# A minibinder at the strand edge of a PaaI-like thioesterase

Target, an acyl-coenzyme A thioesterase PaaI-like protein from Flavobacteriaceae: MNSNTQNTHLLASKKLIGSVISIGKDCATVKLTITNDMIVDTYNLSHGSFVFGLADYAAMVAVNKPTVVLGKATTKFLKPVVLNDEVTAVATLSDNSNGKKVIVTVDVKNQKNELVFEGEFVCFILEKHILED

Starting binder, 80 residues: DDDDDDNIVLEISVEFPLYGAAGTFVAVRDGDRYYLYFILPDGTEHLIGVLPAKERAALQSRLALFFDFFDELLRRARRS

In silico complex, binder last:
């Protein structure tokens, strides 16, 4: 069984959300470069939604089921992210006693290998796509 | 009446430890709508959006409203 194939979020924007670098058995690595579309002030500070979107995408890809959705996230924004930063999210599945509920930890580091974000994402694998009802 | 009336479908807690700031984004389903709240640590709730439940996929794009609101709070905290 080839676990390196992405089976979810296939239409996600590589430019705005991130590019998948690798998919492992219970992990995924996704990268995003902060561009002019993402900054909010004259100090070139990135809007926090982009680091969050990157981390969430990495978590969904790590679960890698077509019907995965986010239910809960607990997050810490540890350092600001600015224009031209290259941020890398590493998502790793935690043990879960319920096959439908999957807890994923995500660390995001910048190009200087500094931790800029960390989060815990509680994901759910639905029986059918959220919009099929 | 049921005190446990929340159909919370999305909950995101955010901390900015360097600035001592925090808040929680919550999407609550009530009937055919999602109500989007931002909740401060003191329990103050701000309604920041409403969308039809069939537009669940748009919920992700509405997170930008959450971060815009939180960024404004951080700017105010830095000035004090």
């Amino acid at each position: 069984m080839n676990s390196n194939t992405q089976n979810t979020h296939l239409l996600a924007s590589k430019k705005l959300i991130g590019s998948v670098i690798s998919i492992g058995k219970d992990c995924a690595t996704v990268k995003l470069t902060i561009t002019n579309d993402m900054i909010v002030d004259t100090y070139n500070l990135s809007h926090g939604s982009f680091v969050f979107g990157l981390a969430d995408y990495a978590a969904m890809v790590a679960v890698n089921k077509p019907t995965v959705v986010l239910g809960k996230a607990t997050t810490k924004f540890l350092k600001p992210v600015v224009l031209n930063d290259e941020v890398t999210a590493v998502a790793t599945l935690s043990d879960n006693s319920n096959g439908k509920k999957v807890i994923v930890t995500v660390d995001v580091k910048n190009q200087k290998n500094e931790l800029v974000f960390e989060g815990e994402f509680v994901c759910f694998i639905l029986e059918k796509h959220i919009l099929e009802d | 009446d049921d005190d446990d009336d929340d159909n919370i479908v999305l909950e995101i807690s955010v901390e900015f430890p360097l600035y001592g700031a925090a808040g929680t984004f919550v999407a609550v389903r009530d009937g055919d709508r999602y109500y989007l709240y931002f909740i401060l640590p003191d329990g103050t709730e701000h309604l920041i959006g409403v969308l039809p439940a069939k537009e669940r996929a748009a919920l992700q794009s509405r997170l930008a409203l959450f971060f815009d609101f939180f960024d404004e709070l951080l700017r105010r905290a830095r000035r004090s």

The site centres on a target strand running from L70 to F77. The binder's first strand pairs with it through backbone hydrogen bonds, while the binder's second helix covers a neighbouring target patch formed by H47, G48, S49, F52 and F77. All structures and outcomes are computed, not measured. Below, mutated residues are the binder's, and the partners they touch are the target's.

## The paired strand and the helix beside it

Round 1 changes V to S at position 14, E to D at 15, F to Y at 16 and L to F at 18. V14 and F16 touch the target's F77, E15 pairs with T75 and F77, and L18 grazes L78. The changes seem to hurt predicted binding badly, leaving no reliable placement for the binder. Serine and aspartate may weaken the strand while removing nonpolar cover from F77.

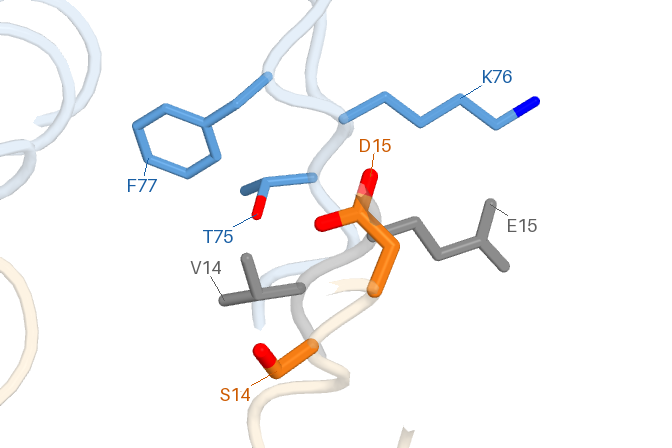
E to D at 15 and V to S at 14, overlaid on the earlier pose near target T75, K76 and F77, with old side chains gray, new ones orange and target residues blue. Each close-up shows one of several predicted models, with close polar atoms joined by dashes; the text follows the consensus of the predictions, so the two can differ.

Round 2 changes V to L at position 9, I to L at 12 and S to K at 13. V9 brushes L70 and G71, I12 rests against F52 and A73, and S13 hydrogen-bonds to A73 and T75. The binder comes out less sticky in the model, with an uncertain position. Losing β-branched residues, which favor strands, may contribute.

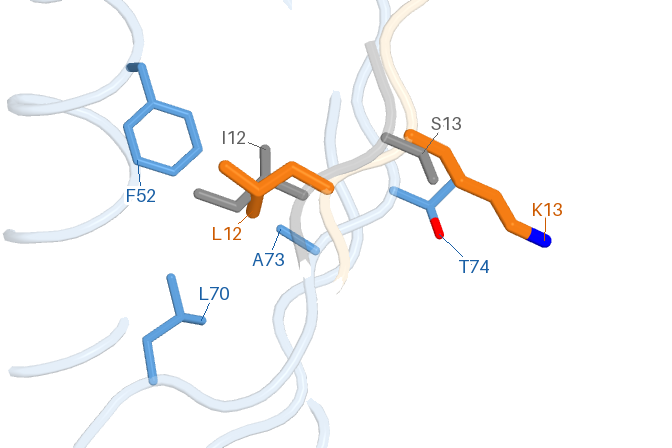
S to K at 13 and I to L at 12, with target F52, L70, A73 and T74.

Round 3 changes V to W at position 14, E to L at 15 and D to H at 68. V14 touches F77, E15 lies along K76, and D68 hydrogen-bonds to H47. Computationally, this looks like a major downgrade, and no dependable complex emerges. Tryptophan may be too bulky beside F77.

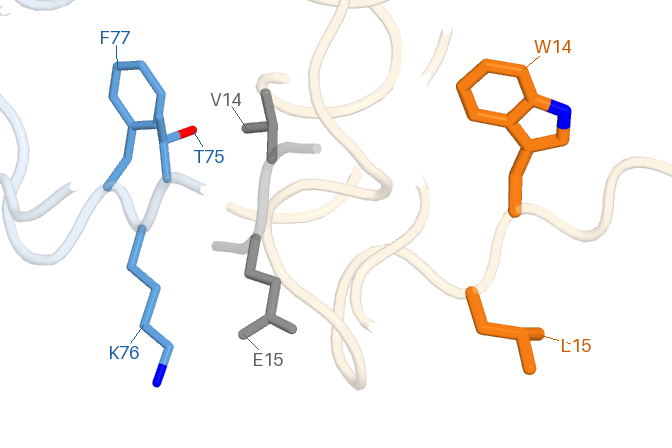
E to L at 15 and V to W at 14, overlaid on the earlier pose near target T75, K76 and F77.

Round 4 changes F to L at position 16, P to V at 17, F to M at 67 and D to A at 68. F16 touches F77, P17 touches L78, F67 spans the patch around F52, and D68 bonds to H47. Carrying these mutations, the binder is predicted to attach more firmly, and it becomes the best design so far.

L16 keeps the F77 contact, and V17 adds a backbone hydrogen bond to that residue. Valine has the amide hydrogen that proline lacks, so longer strand pairing is a plausible source of the gain. It comes even though M67 retains only F52 and A68 touches H47 without hydrogen bonding.

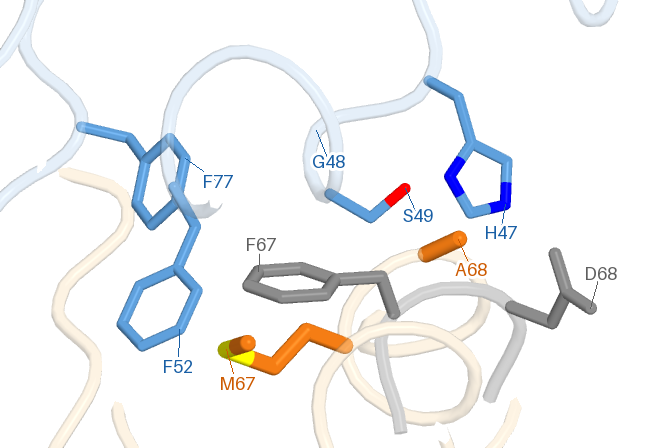
F to M at 67 and D to A at 68, with target H47, G48, S49, F52 and F77.

## Along the strand and into its loop

Round 5 changes E to K at position 11, V to L at 17 and A to P at 57. E11 pairs with G71 and A73 and lies against K72, V17 bonds to F77, and A57 skims L131. One would expect weaker binding than for the best design so far. P57 sits closer against L131, but K11 leaves K72 and L17 loses the backbone bond to F77; either loss could outweigh that gain.

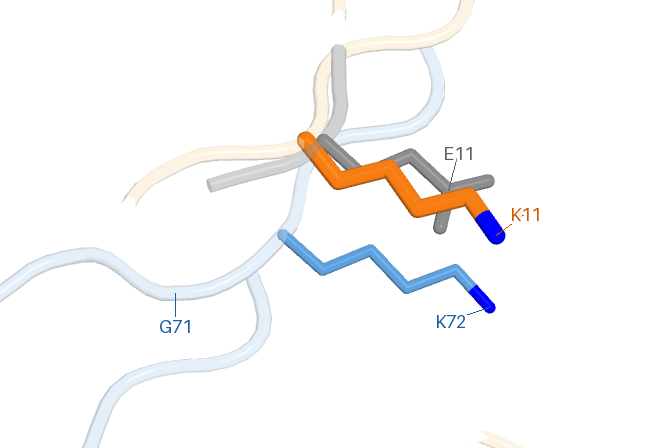
E to K at 11, with target G71 and K72.

Round 6 changes E to P at position 11, E to R at 15, A to V at 64 and M to I at 67. Both glutamates pair with the target strand, A64 lightly meets H47, S49 and F52, and M67 touches F52. The set seems very damaging to predicted binding, and the docking is unresolved. Proline cannot donate a backbone hydrogen bond, and R15 may repel the target's K76.

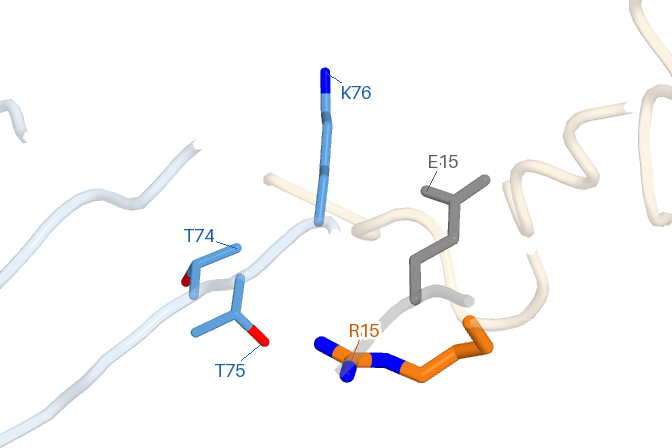
E to R at 15, with target T74, T75 and K76.

Round 7 changes V to L at position 9, I to S at 12, E to A at 15 and A to Y at 64. V9 and A64 make marginal contacts, I12 covers F52 and A73, and E15 adjoins K76. The modelled binder is far less sticky and has no trustworthy pose. Serine probably cannot replace isoleucine's hydrophobic contact with F52.

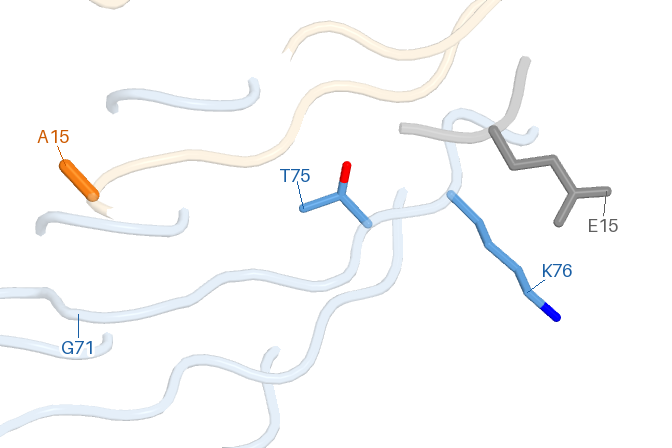
E to A at 15, overlaid on the earlier pose near target G71, T75 and K76.

Round 8 changes I to N at position 12, L to F at 16, V to T at 17 and L to M at 18. I12 touches F52 and A73, L16 and V17 engage F77, and L18 skirts F77 through P80. In the calculation this is a large downgrade, with no credible binding mode. Polar asparagine facing F52 is a likely liability.

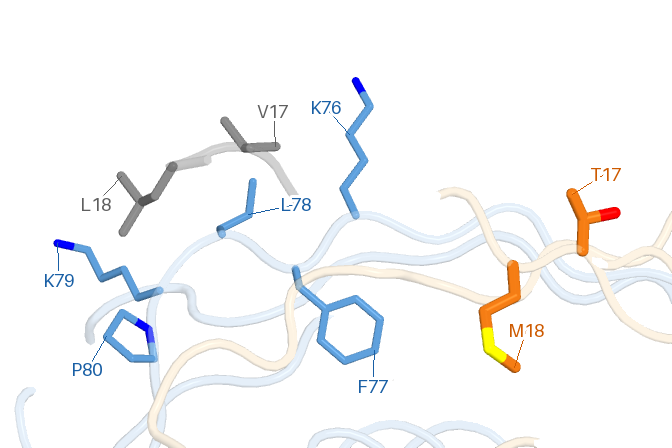
V to T at 17 and L to M at 18, overlaid on the earlier pose near target K76 through P80.

Round 9 changes I to V at position 12, S to P at 13 and L to G at 18. I12 meets F52 and A73, S13 bonds to A73 and T75, and L18 is peripheral. With these mutations, the binder should attach far less firmly, and the model cannot place it reliably. Proline in mid-strand probably interrupts the backbone pairing.

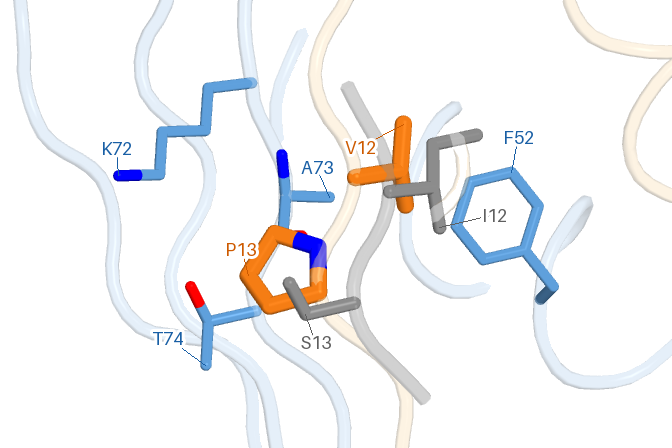
S to P at 13 and I to V at 12, overlaid on the earlier pose near target F52, K72, A73 and T74.

Round 10 changes V to S at position 14, V to Y at 17 and A to S at 68. V14 touches F77, V17 engages F77 and L78, and A68 touches H47. Much weaker binding is expected, and the arrangement of the complex is uncertain. As in round 1, serine at 14 may leave F77 poorly covered, although neither round isolates it.

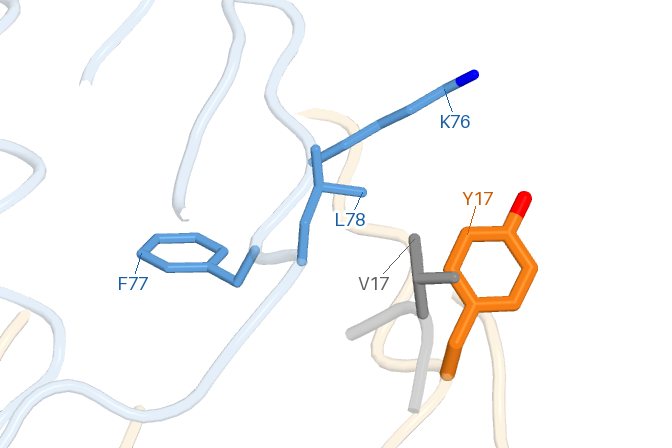
V to Y at 17, with target K76, F77 and L78.

Round 11 changes V to I at position 14, L to Q at 16 and V to M at 17. All three original residues engage the target's F77. The changes seem to harm predicted binding severely, giving no convincing pose. Glutamine's polar amide may be a poor neighbour for the aromatic ring.

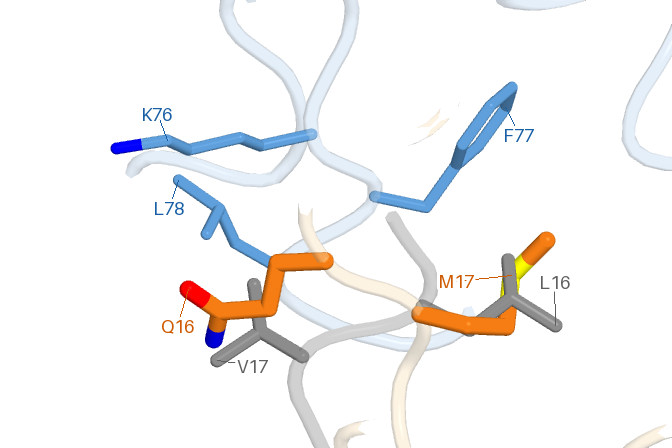
L to Q at 16 and V to M at 17, with target K76, F77 and L78.

Round 12 changes E to I at position 11, E to D at 15, V to K at 17 and A to M at 64. The glutamates flank K72 and K76, V17 touches L78, and A64 is at the fringe of the F52 patch. The binder is computed to be much less sticky, with its placement in doubt. Aspartate at 15 and lysine at 17 could both loosen this end of the pairing.

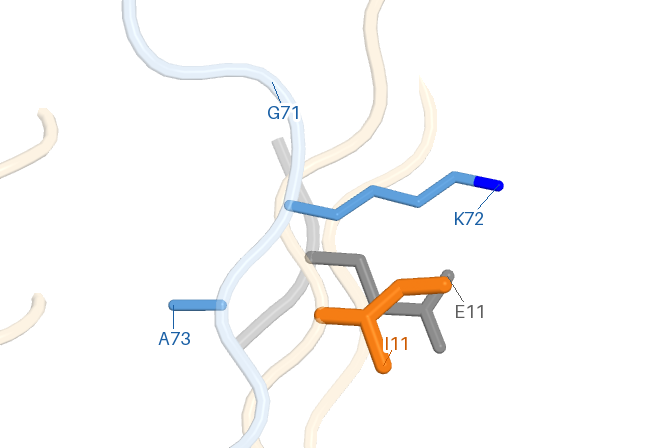
E to I at 11, with target G71, K72 and A73.

Round 13 changes V to I at position 9, E to D at 11, I to L at 12 and A to L at 64. V9 and A64 touch only lightly, E11 pairs with G71 and A73, and I12 meets F52. On the computer this looks like a steep downgrade, without a well-defined complex. The strand mutations look conservative, but both D11 and L12 have lower strand propensity than the residues they replace.

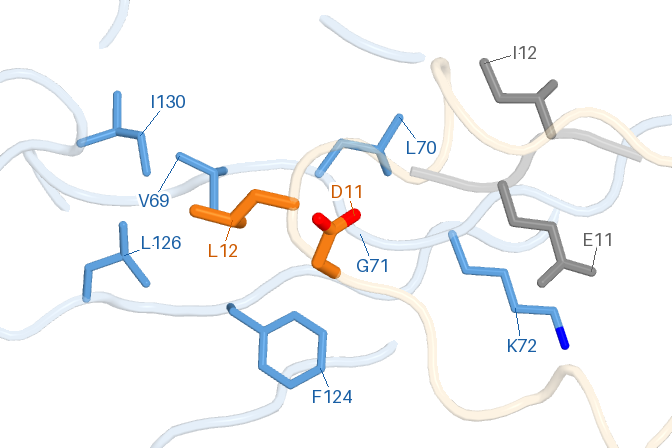
E to D at 11 and I to L at 12, overlaid on the earlier pose near target L70, G71 and K72.

## The helices and the strand's flanks

Round 14 changes E to R at position 11 and Q to S at 60. E11 lies against K72, while Q60 hydrogen-bonds to D56 and touches L70. The variant is predicted to attach about as firmly as the best design so far, and is not kept.

R11 preserves the backbone pairing and the K72 contact, so an acidic side chain appears dispensable here. S60 has no lasting partner. The pose shifts, bringing the binder's F66 onto F52 and moving its M67 toward H47 and S49, which may offset the losses.

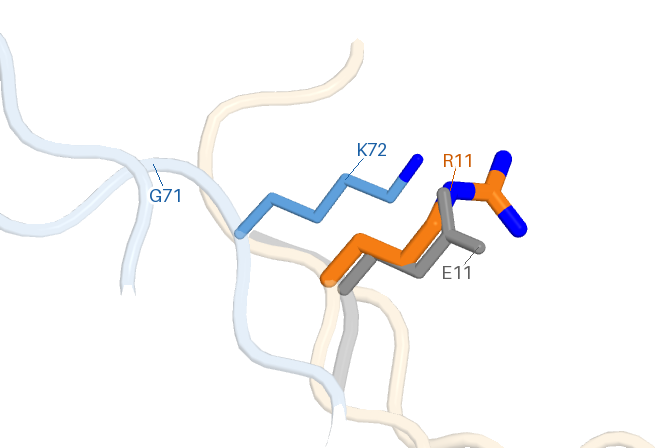
E to R at 11, with target G71 and K72.

Round 15 changes V to I at position 17 and A to V at 68. V17 bonds to F77 and touches L78, and A68 touches H47. One would expect this variant to bind more weakly. Both new residues keep the same partners, so the contacts do not explain the decline.

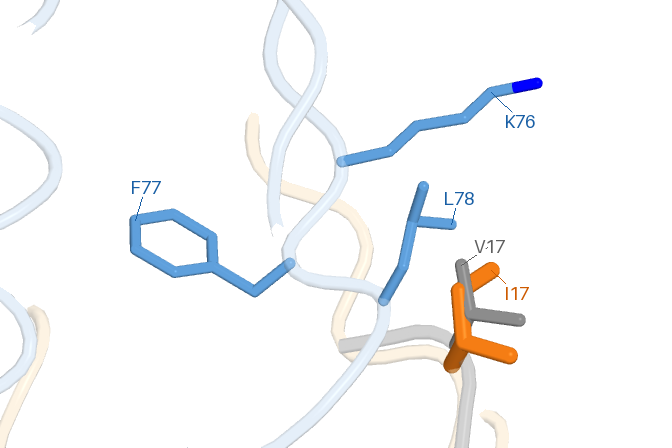
V to I at 17, with target K76, F77 and L78.

Round 16 changes D to P at position 6, L to P at 18 and F to Y at 70. D6 and F70 have no lasting target contact, and L18 brushes F77 through P80. The changes seem to help predicted binding, and this becomes the best design so far.

P6 remains out of contact, P18 settles on L78, and the binder's Y70 reaches H47, G48 and F77. The pose shifts: the binder's Q60 trades its D56 bond for contact with I130, and its F66 covers S49 and F52 as M67 leaves F52. Broader aromatic coverage and a stiffer loop may both contribute.

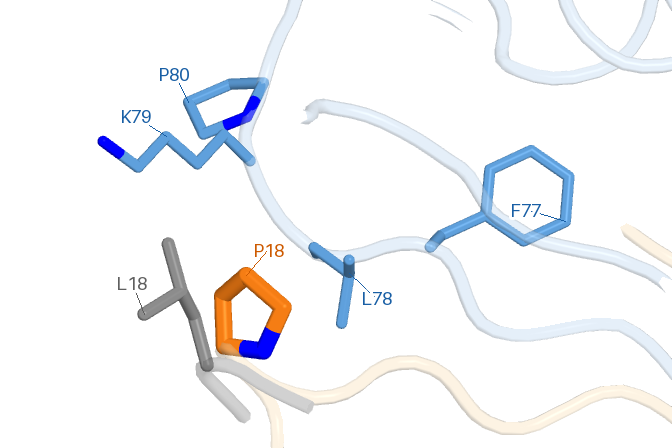
L to P at 18, with target F77, L78, K79 and P80.

Round 17 changes Q to V at position 60 and A to R at 64. Q60 now touches I130, and A64 has no persistent partner. The modelled binder becomes stickier, and both mutations are kept. V60 stays against I130, R64 makes no steady contact, and the binder's L63 gains F52 and G53. Valine plausibly suits the nonpolar I130 better, though the mutations are not tested apart.

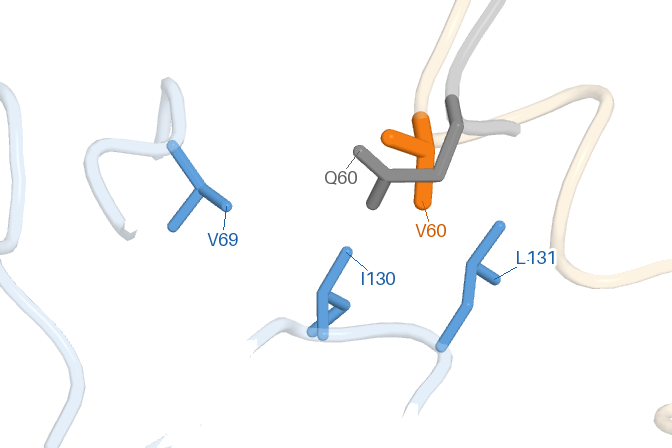
Q to V at 60, with target V69, I130 and L131.

## The resulting interface

The best design overall combines rounds 4, 16 and 17. It is predicted to bind far better than the start, with a confidently modelled interface.

Final binder: DDDDDPNIVLEISVELVPYGAAGTFVAVRDGDRYYLYFILPDGTEHLIGVLPAKERAALVSRLRLFMAFYDELLRRARRS

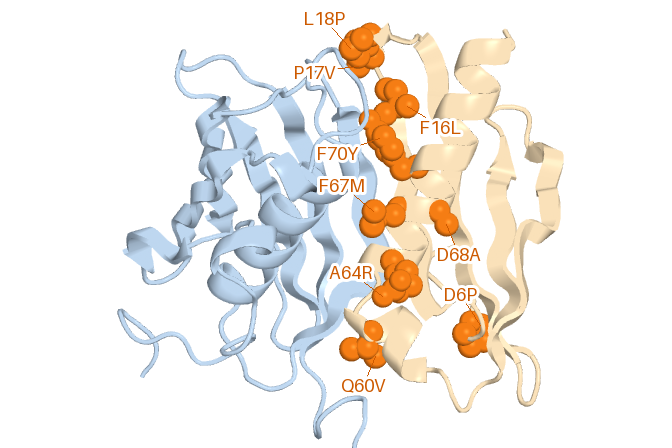
The whole final complex, with the target pale blue, the binder pale orange and side chains that differ from the start as orange spheres.

Because every round combines mutations, preferences at single positions are inferences. The predictions favor an unbroken binder strand whose backbone at positions 11, 13, 15 and 17 pairs with the target's G71, A73, T75 and F77. They favor nonpolar side chains beside it: isoleucine at 12 against F52, and valine at 14, leucine at 16 and valine at 17 around F77. Proline fits at 18, beyond the pairing. Glutamate stays at 15 beside K76, whereas position 11 appears to accept arginine too.

On the helical side, the favored design covers the target's H47 to G53 patch with the hydrophobic or aromatic binder residues L63, F66, M67 and Y70, and sets V60 against I130. Polar links complete it, with the binder's R62 forming a salt bridge to D56 and its D71 hydrogen-bonding to H47. The predictions disfavor variants with proline within the paired strand, polar residues at 12, 14 or 16, a very bulky residue at 14, or aspartate at 11 or 15.